Mutating a nanobody against a Tateyamaria Hpt domain protein

The target is an Hpt domain-containing protein from Tateyamaria.

Target sequence: MAIDHDALKKLLDIVGGDPEDLAEFIEDFIEIAPNLVAEMRDGSSAADWEKVRIAAHTLKSNAKDLGAPDLSELSKALEDQCKTGNTAESVVLIDQIAAQTTAATAGLSEIDPATL

Starting nanobody, numbered sequentially along the chain: QVQLVESGGGLVQAGGSLRLSCAVSGRTFSNYWVGWFRQAPGKEREFVATIRWRRGIILYADSVKGRFTISRDTAKNMVFLQMNSLKIEDTALYYCAVSLSISYSYMGDPNDYHYWGQGTQVTVSS

The two are predicted to dock like this:
């Protein structure tokens, strides 16, 4: 729901304190995350669960580091479904991930890296 | 698709130096990580170093800090691993890999890398 500013501050420290480097990571997330959701939908429709797993794994990692823990947890759940073959409810989970992706990208677009 | 071709491996005496190269070709991405992993016989693939393409942000494994340097040449689409003060324990097959992930926290995890080269052998002798 809300962007975790402490995660963004941690990322800023790790990349050397330059707000332009943090802005680059935010911009990359906003651009890539919808594409990962599209990969999940394409994979699910084709029963290509490895494709779904890879996209879910990537979004899980990206969302955690960029301060979207709810999106990260949903993505982890989808990754786990793909690993175990328990994919009966994957479409519902992908819809939830899509909604949280929209919310996370909107929240991140409002962050001013210079004021963290 | 991205293609990765490693080169520069070989036999070197302990304390010596070696420079690995990775040619990155194929589909252009706006940004990505290019990293080096290594795998000794009977061991799991181990993270060595990675570099974020656009701004050059670097992460190193603790075991190689101060001895290895990763760099890139954006004009040539090349990534390099300069390995100094080589130890017998550095003997391994070295892989170049590309991650489309943005995350820095998981860049040591091979599962976060989407494209892999075939590897180049480094053998360090006493």
């Amino acid at each position: 729901m809300a962007i975790d500013h402490d995660a963004l501050k941690k990322l800023l420290d790790i990349v050397g304190g330059d707000p332009e480097d943090l802005a680059e990571f935010i911009e990359d997330f906003i651009e890539i995350a919808p594409n990962l959701v599209a990969e999940m939908r394409d994979g699910s429709s084709a029963a290509d669960w490895e494709k779904v797993r890879i996209a879910a794994h990537t979004l899980k990692s990206n969302a955690k580091d960029l301060g979207a823990p709810d999106l990260s947890e949903l993505s982890k759940a989808l990754e786990d479904q793909c690993k175990t073959g328990n994919t009966a409810e994957s479409v519902v989970l992908i819809d939830q991930i899509a909604a949280q992706t929209t919310a996370a990208t909107a929240g991140l677009s409002e962050i001013d890296p210079a004021t963290l | 698709q991205v293609q990765l071709v490693e080169s520069g491996g070989g036999l070197v005496q302990a304390g010596g130096s070696l420079r690995l190269s990775c040619a990155v070709s194929g589909r252009t991405f706006s940004n990505y990580w290019v990293g080096w992993f290594r795998q000794a016989p009977g061991k799991e693939r181990e993270f060595v170093a990675t570099i974020r393409w656009r701004r050059g942000i670097i992460l190193y494994a603790d075991s190689v800090k101060g001895r290895f340097t990763i760099s890139r040449d954006t004009a040539k689409n090349m990534v390099f691993l300069q390995m100094n003060s080589l130890k017998i324990e550095d003997t391994a097959l070295y892989y170049c890999a590309v991650s489309l992930s943005i995350s820095y926290s998981y860049m040591g995890d091979p599962n976060d890398y989407h494209y892999w080269g075939q590897g180049t052998q480094v053998t360090v002798s006493s």

All structures and outcomes here are computed predictions, and none has been checked by experiment.

Step 1. What does Y104L/D112Q do in the binder's CDR3? Result: Predicted binding is about the same, so the starting design stays. Leucine keeps tyrosine's contact with target L11 and backbone hydrogen bond to D65, but packs against V15 and F25 instead of I14 and D65. Glutamine still bonds to target H57 and adds S61, with no net benefit.

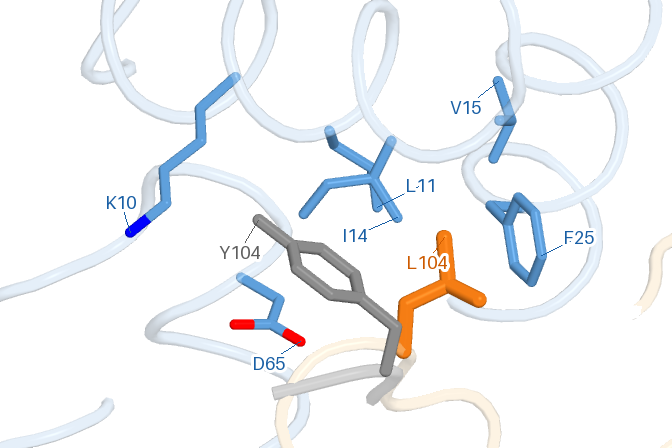
Y104L, with the old side chain gray, the new one orange, and target residues including L11, V15 and F25 blue. Only one of the repeated predictions is pictured each time, with dashes for its possible hydrogen bonds; the text goes by what most predictions agree on, which may be fewer bonds.

Step 2. How does R54H/D109K/N111I, spanning CDR2 and CDR3, fare? Result: Computed binding is essentially unchanged, and the mutations are dropped. Histidine gives up salt bridges to target E24 and D28, lysine makes no lasting contact, and isoleucine settles against target H57. Losses and gains may cancel.

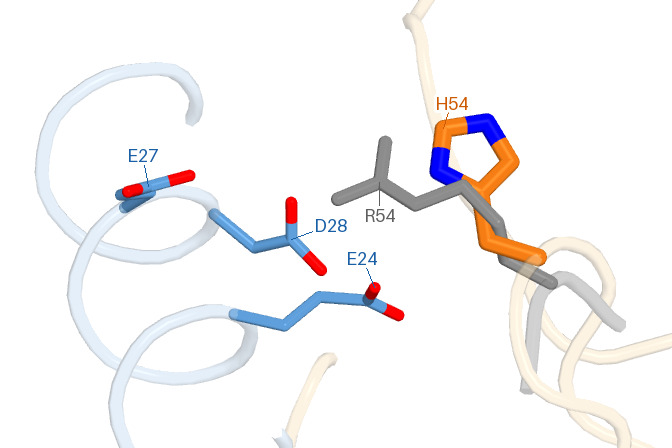
R54H beside target E24, E27 and D28.

Step 3. What if S30G removes a CDR1 side chain? Result: Predicted affinity is higher, making this the best design so far. Serine only grazed target E31, glycine has no stable contact, and binder R54 loses its salt bridge to target E24. These contacts do not explain the gain.

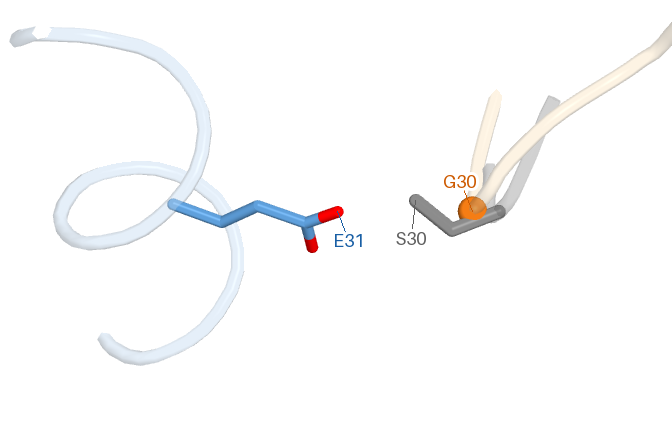
S30G beside target E31.

Step 4. With G30 in place, what does I57T do in CDR2? Result: Computed binding goes down, so isoleucine stays. It rests against target V15, D21 and F25, whereas the smaller, more polar threonine holds none of them. Covering this partly hydrophobic patch appears to matter in the current pose.

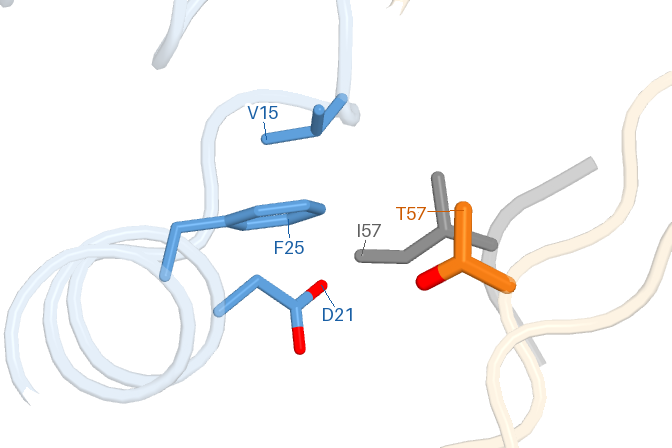
I57T with target V15, D21 and F25.

Step 5. And R52H, in the same loop? Result: The variant is predicted to bind worse and is set aside. Arginine forms salt bridges with target E24 and D28, which a shorter, mostly neutral histidine would probably lose. The variant cannot be placed reliably on the target, so its contacts are unknown.

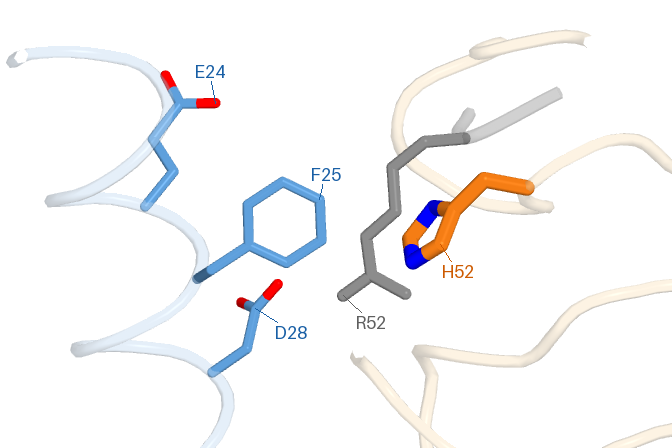
R52H with target E24, F25 and D28.

Step 6. What comes of I102V/S103T/Y104T in CDR3? Result: Predicted binding is improved, and all three mutations are carried forward. Valine keeps target D28 and I32 and gains F25, while losing F29 and N62. Binder T103 hydrogen-bonds to target N62 and D65, as serine did, and packs against D65 and L66 instead of S61. Binder T104 only brushes the surface tyrosine occupied. The new packing may outweigh the losses, but no mutation can be credited alone.

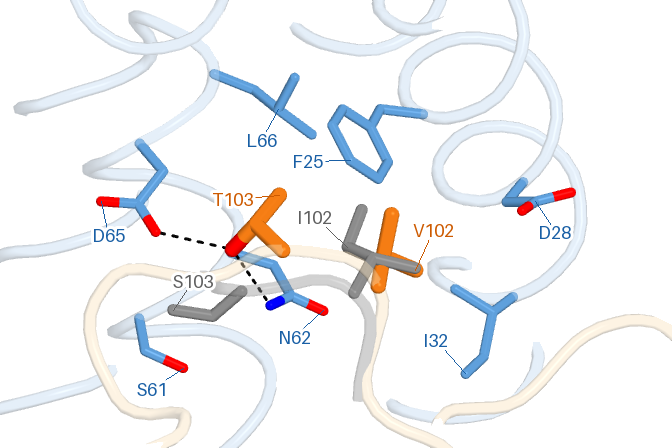
I102V/S103T with target residues including F25, N62, D65 and L66.

Step 7. How does the new CDR3 respond to T103N/D109L? Result: Computed binding drops sharply, and the pair is discarded. Asparagine, although polar, loses threonine's hydrogen bonds to target N62 and D65 and its packing against L66. Leucine cannot replace aspartate's hydrogen bond to target H57, and binder V102 leaves target F25. Either mutation could be responsible.

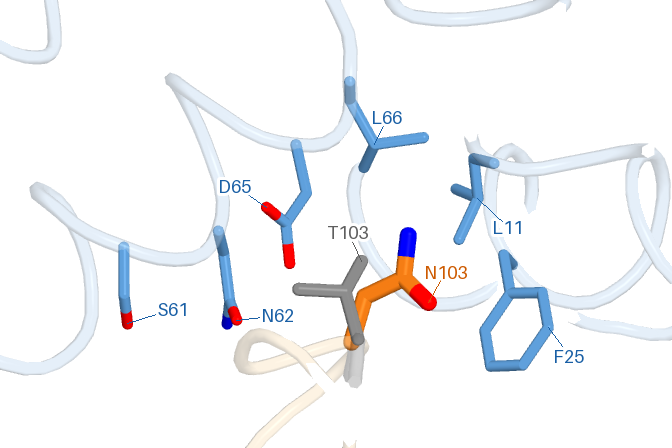
T103N with target residues including N62, D65 and L66.

Step 8. What happens when Y106G/D112S shrinks two CDR3 residues? Result: Predicted affinity is lower, so neither is kept. Tyrosine's packing against target S61 and aspartate's hydrogen bond to H57 both vanish. Binder T104 gains target L11 while binder V102 loses target F25, an exchange that apparently does not compensate.

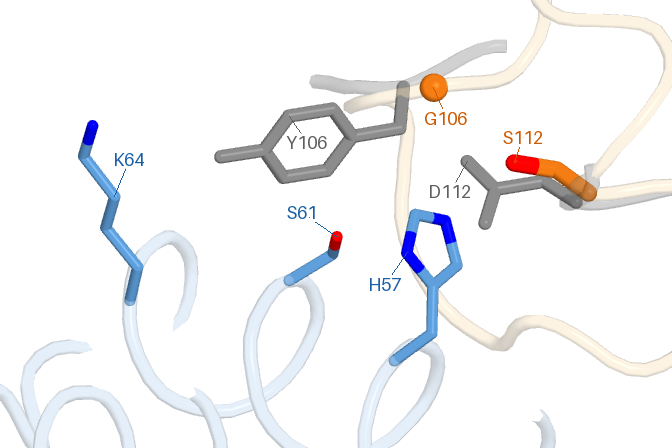
Y106G/D112S with target H57, S61 and K64.

Step 9. What does S101R do by itself in CDR3? Result: Predicted binding is reduced, and serine stays. Its hydrogen bond to target N62 gives way to arginine's packing against S61 and salt bridge with D65. A new charge pair need not repay a lost hydrogen bond, perhaps because charged groups are costly to pull out of water.

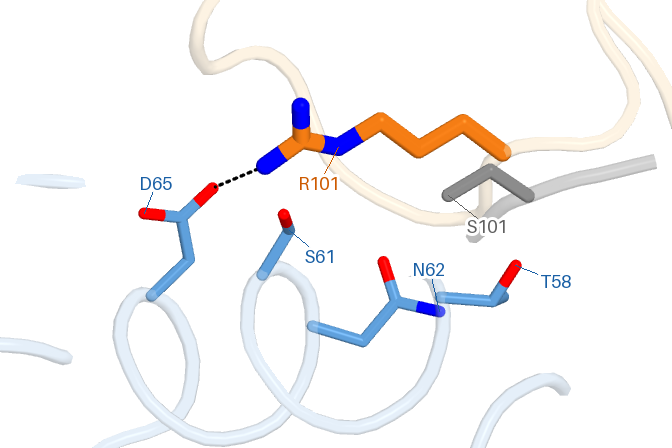
S101R with target T58, S61, N62 and D65.

Step 10. What about N31G/T103V/T104S, across CDR1 and CDR3? Result: This variant is predicted to bind far worse and is dropped. Glycine loses asparagine's hydrogen bonds to target E24 and D28. Valine packs against target L11, F25 and D65 but lacks threonine's hydroxyl and its bond to D65, while serine settles against target S61. Binder I57 and S101 also lose target V15 and N62, respectively. The combined loss of hydrogen bonds is a plausible cause.

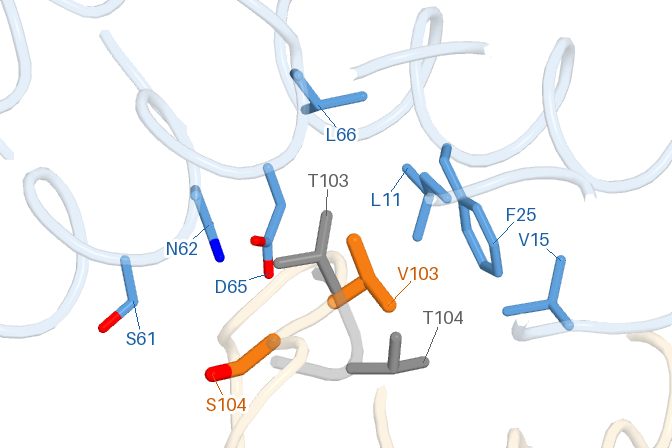
T103V/T104S with target residues including L11, F25, S61 and D65.

Step 11. How does R55K/S101L/V102Y/T104H fare in CDR2 and CDR3? Result: Predicted affinity is much lower, and none is retained. Arginine forms salt bridges with target D18, E20 and D21, of which lysine keeps only the last. Leucine trades the hydrogen bond to target N62 for packing against T58 and S61, tyrosine loses target F25, and histidine, like threonine, makes only glancing contact. The cost cannot be assigned to one mutation.

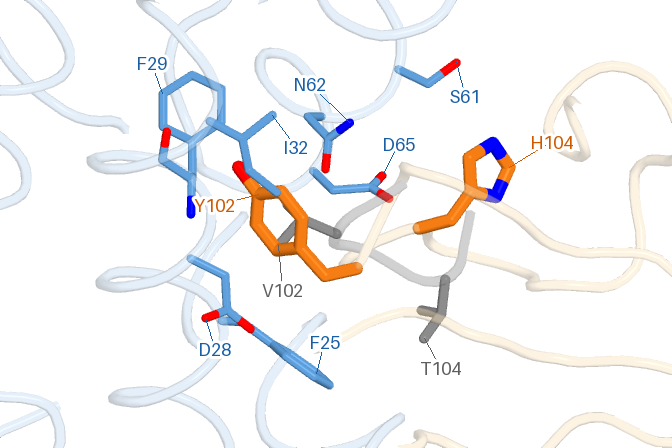
V102Y/T104H with target residues including F25, D28, I32 and D65.

Step 12. What follows from R55K/T103A? Result: Computed binding goes down, leaving the best design so far unchanged. Lysine lies against target E24 without arginine's salt bridges. Alanine packs against target L11 and D65 and bonds to N62 through its backbone, but loses the D65 hydrogen bond. New contacts from binder R52 and D112 seem insufficient to offset these polar losses.

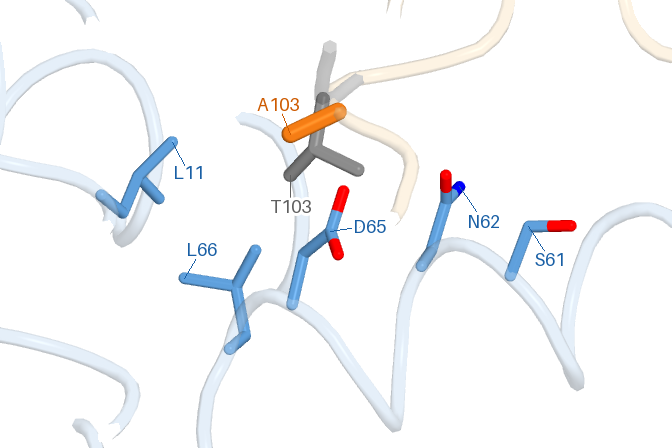
T103A with target residues including L11, N62 and D65.

Step 13. What is the effect of R55Y/I57V/S101P? Result: Predicted binding is greatly reduced, and the set is rejected. No dependable pose emerges, so any explanation is tentative. Tyrosine removes the charge facing target D18, E20 and D21, valine offers less bulk toward V15 and F25, and proline lacks serine's hydroxyl for N62 and constrains the loop.

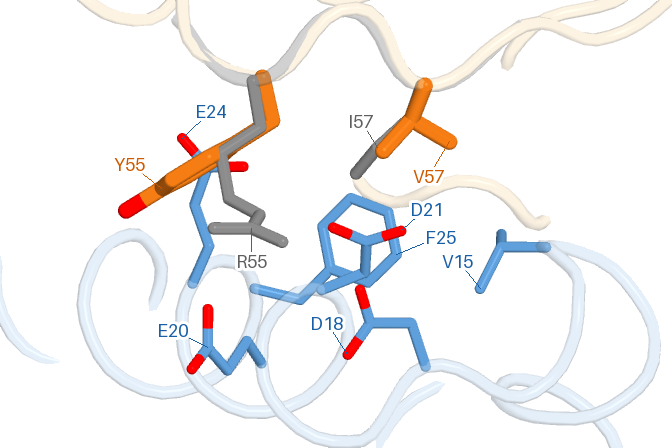
R55Y/I57V laid onto the earlier design's pose, with target residues including V15, D18, E20 and D21.

Step 14. What does S101R/S105L/N111D/H114V do along CDR3? Result: Predicted affinity is much higher, giving a new best design so far, and the pose shifts. Arginine swaps the hydrogen bond to target N62 for a salt bridge with D65. Leucine gives up serine's bonds to D65 and packs against target L11 and I14. Where contact was slight, aspartate now makes a backbone hydrogen bond to target H57, and valine rests against I54 and H57.

Binder F29 also gains target I32, N35 and E39, while binder N31, W33 and R55 lose target E24, F25 and D18, respectively. Since S101R alone reduced predicted binding, the gain depends on its companions. One possibility is that S105L frees target D65 for arginine while adding hydrophobic contact.

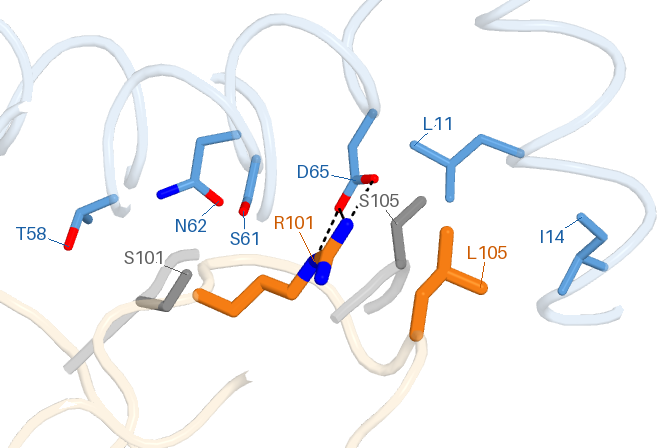
S101R/S105L with target residues including L11, I14, N62 and D65.

Step 15. In this pose, what does R52N/I57T do in CDR2? Result: Computed binding goes up, and both mutations are kept. Asparagine loses arginine's contacts with target F25 and D28, but binder R55 gains salt bridges to target E27 and D28, possibly because a competing positive charge is gone. Binder I57 had already left the interface, which may explain why threonine is tolerated now, unlike in step 4.

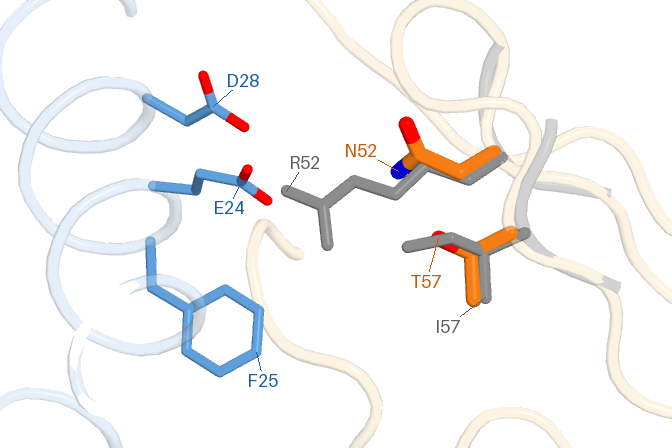
R52N/I57T with target E24, F25 and D28.

Step 16. What if G30Y/D112E enlarges residues in CDR1 and CDR3? Result: Predicted binding is about unchanged, so the pair is not adopted. Tyrosine packs against target E31, I32 and N35, where glycine only skimmed E31. Glutamate turns a faint contact with target S61 into a hydrogen bond, and binder R101 also bonds there. However, binder F29, R54 and V114 lose target N35, D28 and H57, respectively, perhaps cancelling the additions.

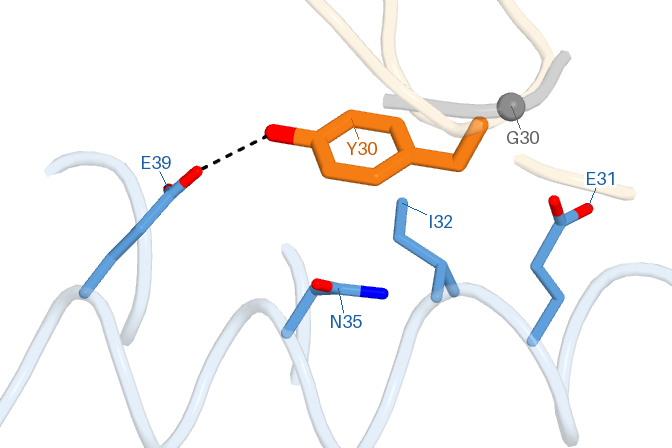
G30Y with target E31, I32, N35 and E39.

The best design overall comes from step 15 and is predicted, with a confidently modelled interface, to bind far better than the start. It carries S30G/R52N/I57T/S101R/I102V/S103T/Y104T/S105L/N111D/H114V.

Final sequence: QVQLVESGGGLVQAGGSLRLSCAVSGRTFGNYWVGWFRQAPGKEREFVATINWRRGTILYADSVKGRFTISRDTAKNMVFLQMNSLKIEDTALYYCAVSLRVTTLYMGDPDDYVYWGQGTQVTVSS

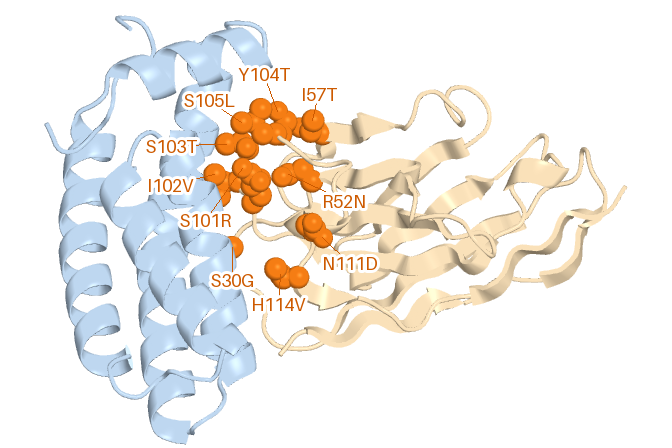
The final complex, with the target pale blue, the binder pale orange and side chains that differ from the start as orange spheres.

The predictions favor positive charge along the target's acidic surface: binder R54 and R55 facing target E24, E27, D28 and E31, and binder R27 facing target E39. They favor compact residues at the center, with binder V102 against target F25 and F29, and binder T103 offering both packing and a hydroxyl for target D65. Backbone hydrogen bonds hold target N62. Hydrophobic side chains complete the interface: binder F29 on target I32, binder L105 on target L11 and I14, and binder V114 on target I54 and H57.

The predictions argue against replacing binder R55 or T103, although those replacements always came with other mutations. Other preferences depend on context: binder R101 is favored only alongside further CDR3 mutations, and giving up binder R52 and I57 only after the pose shifts.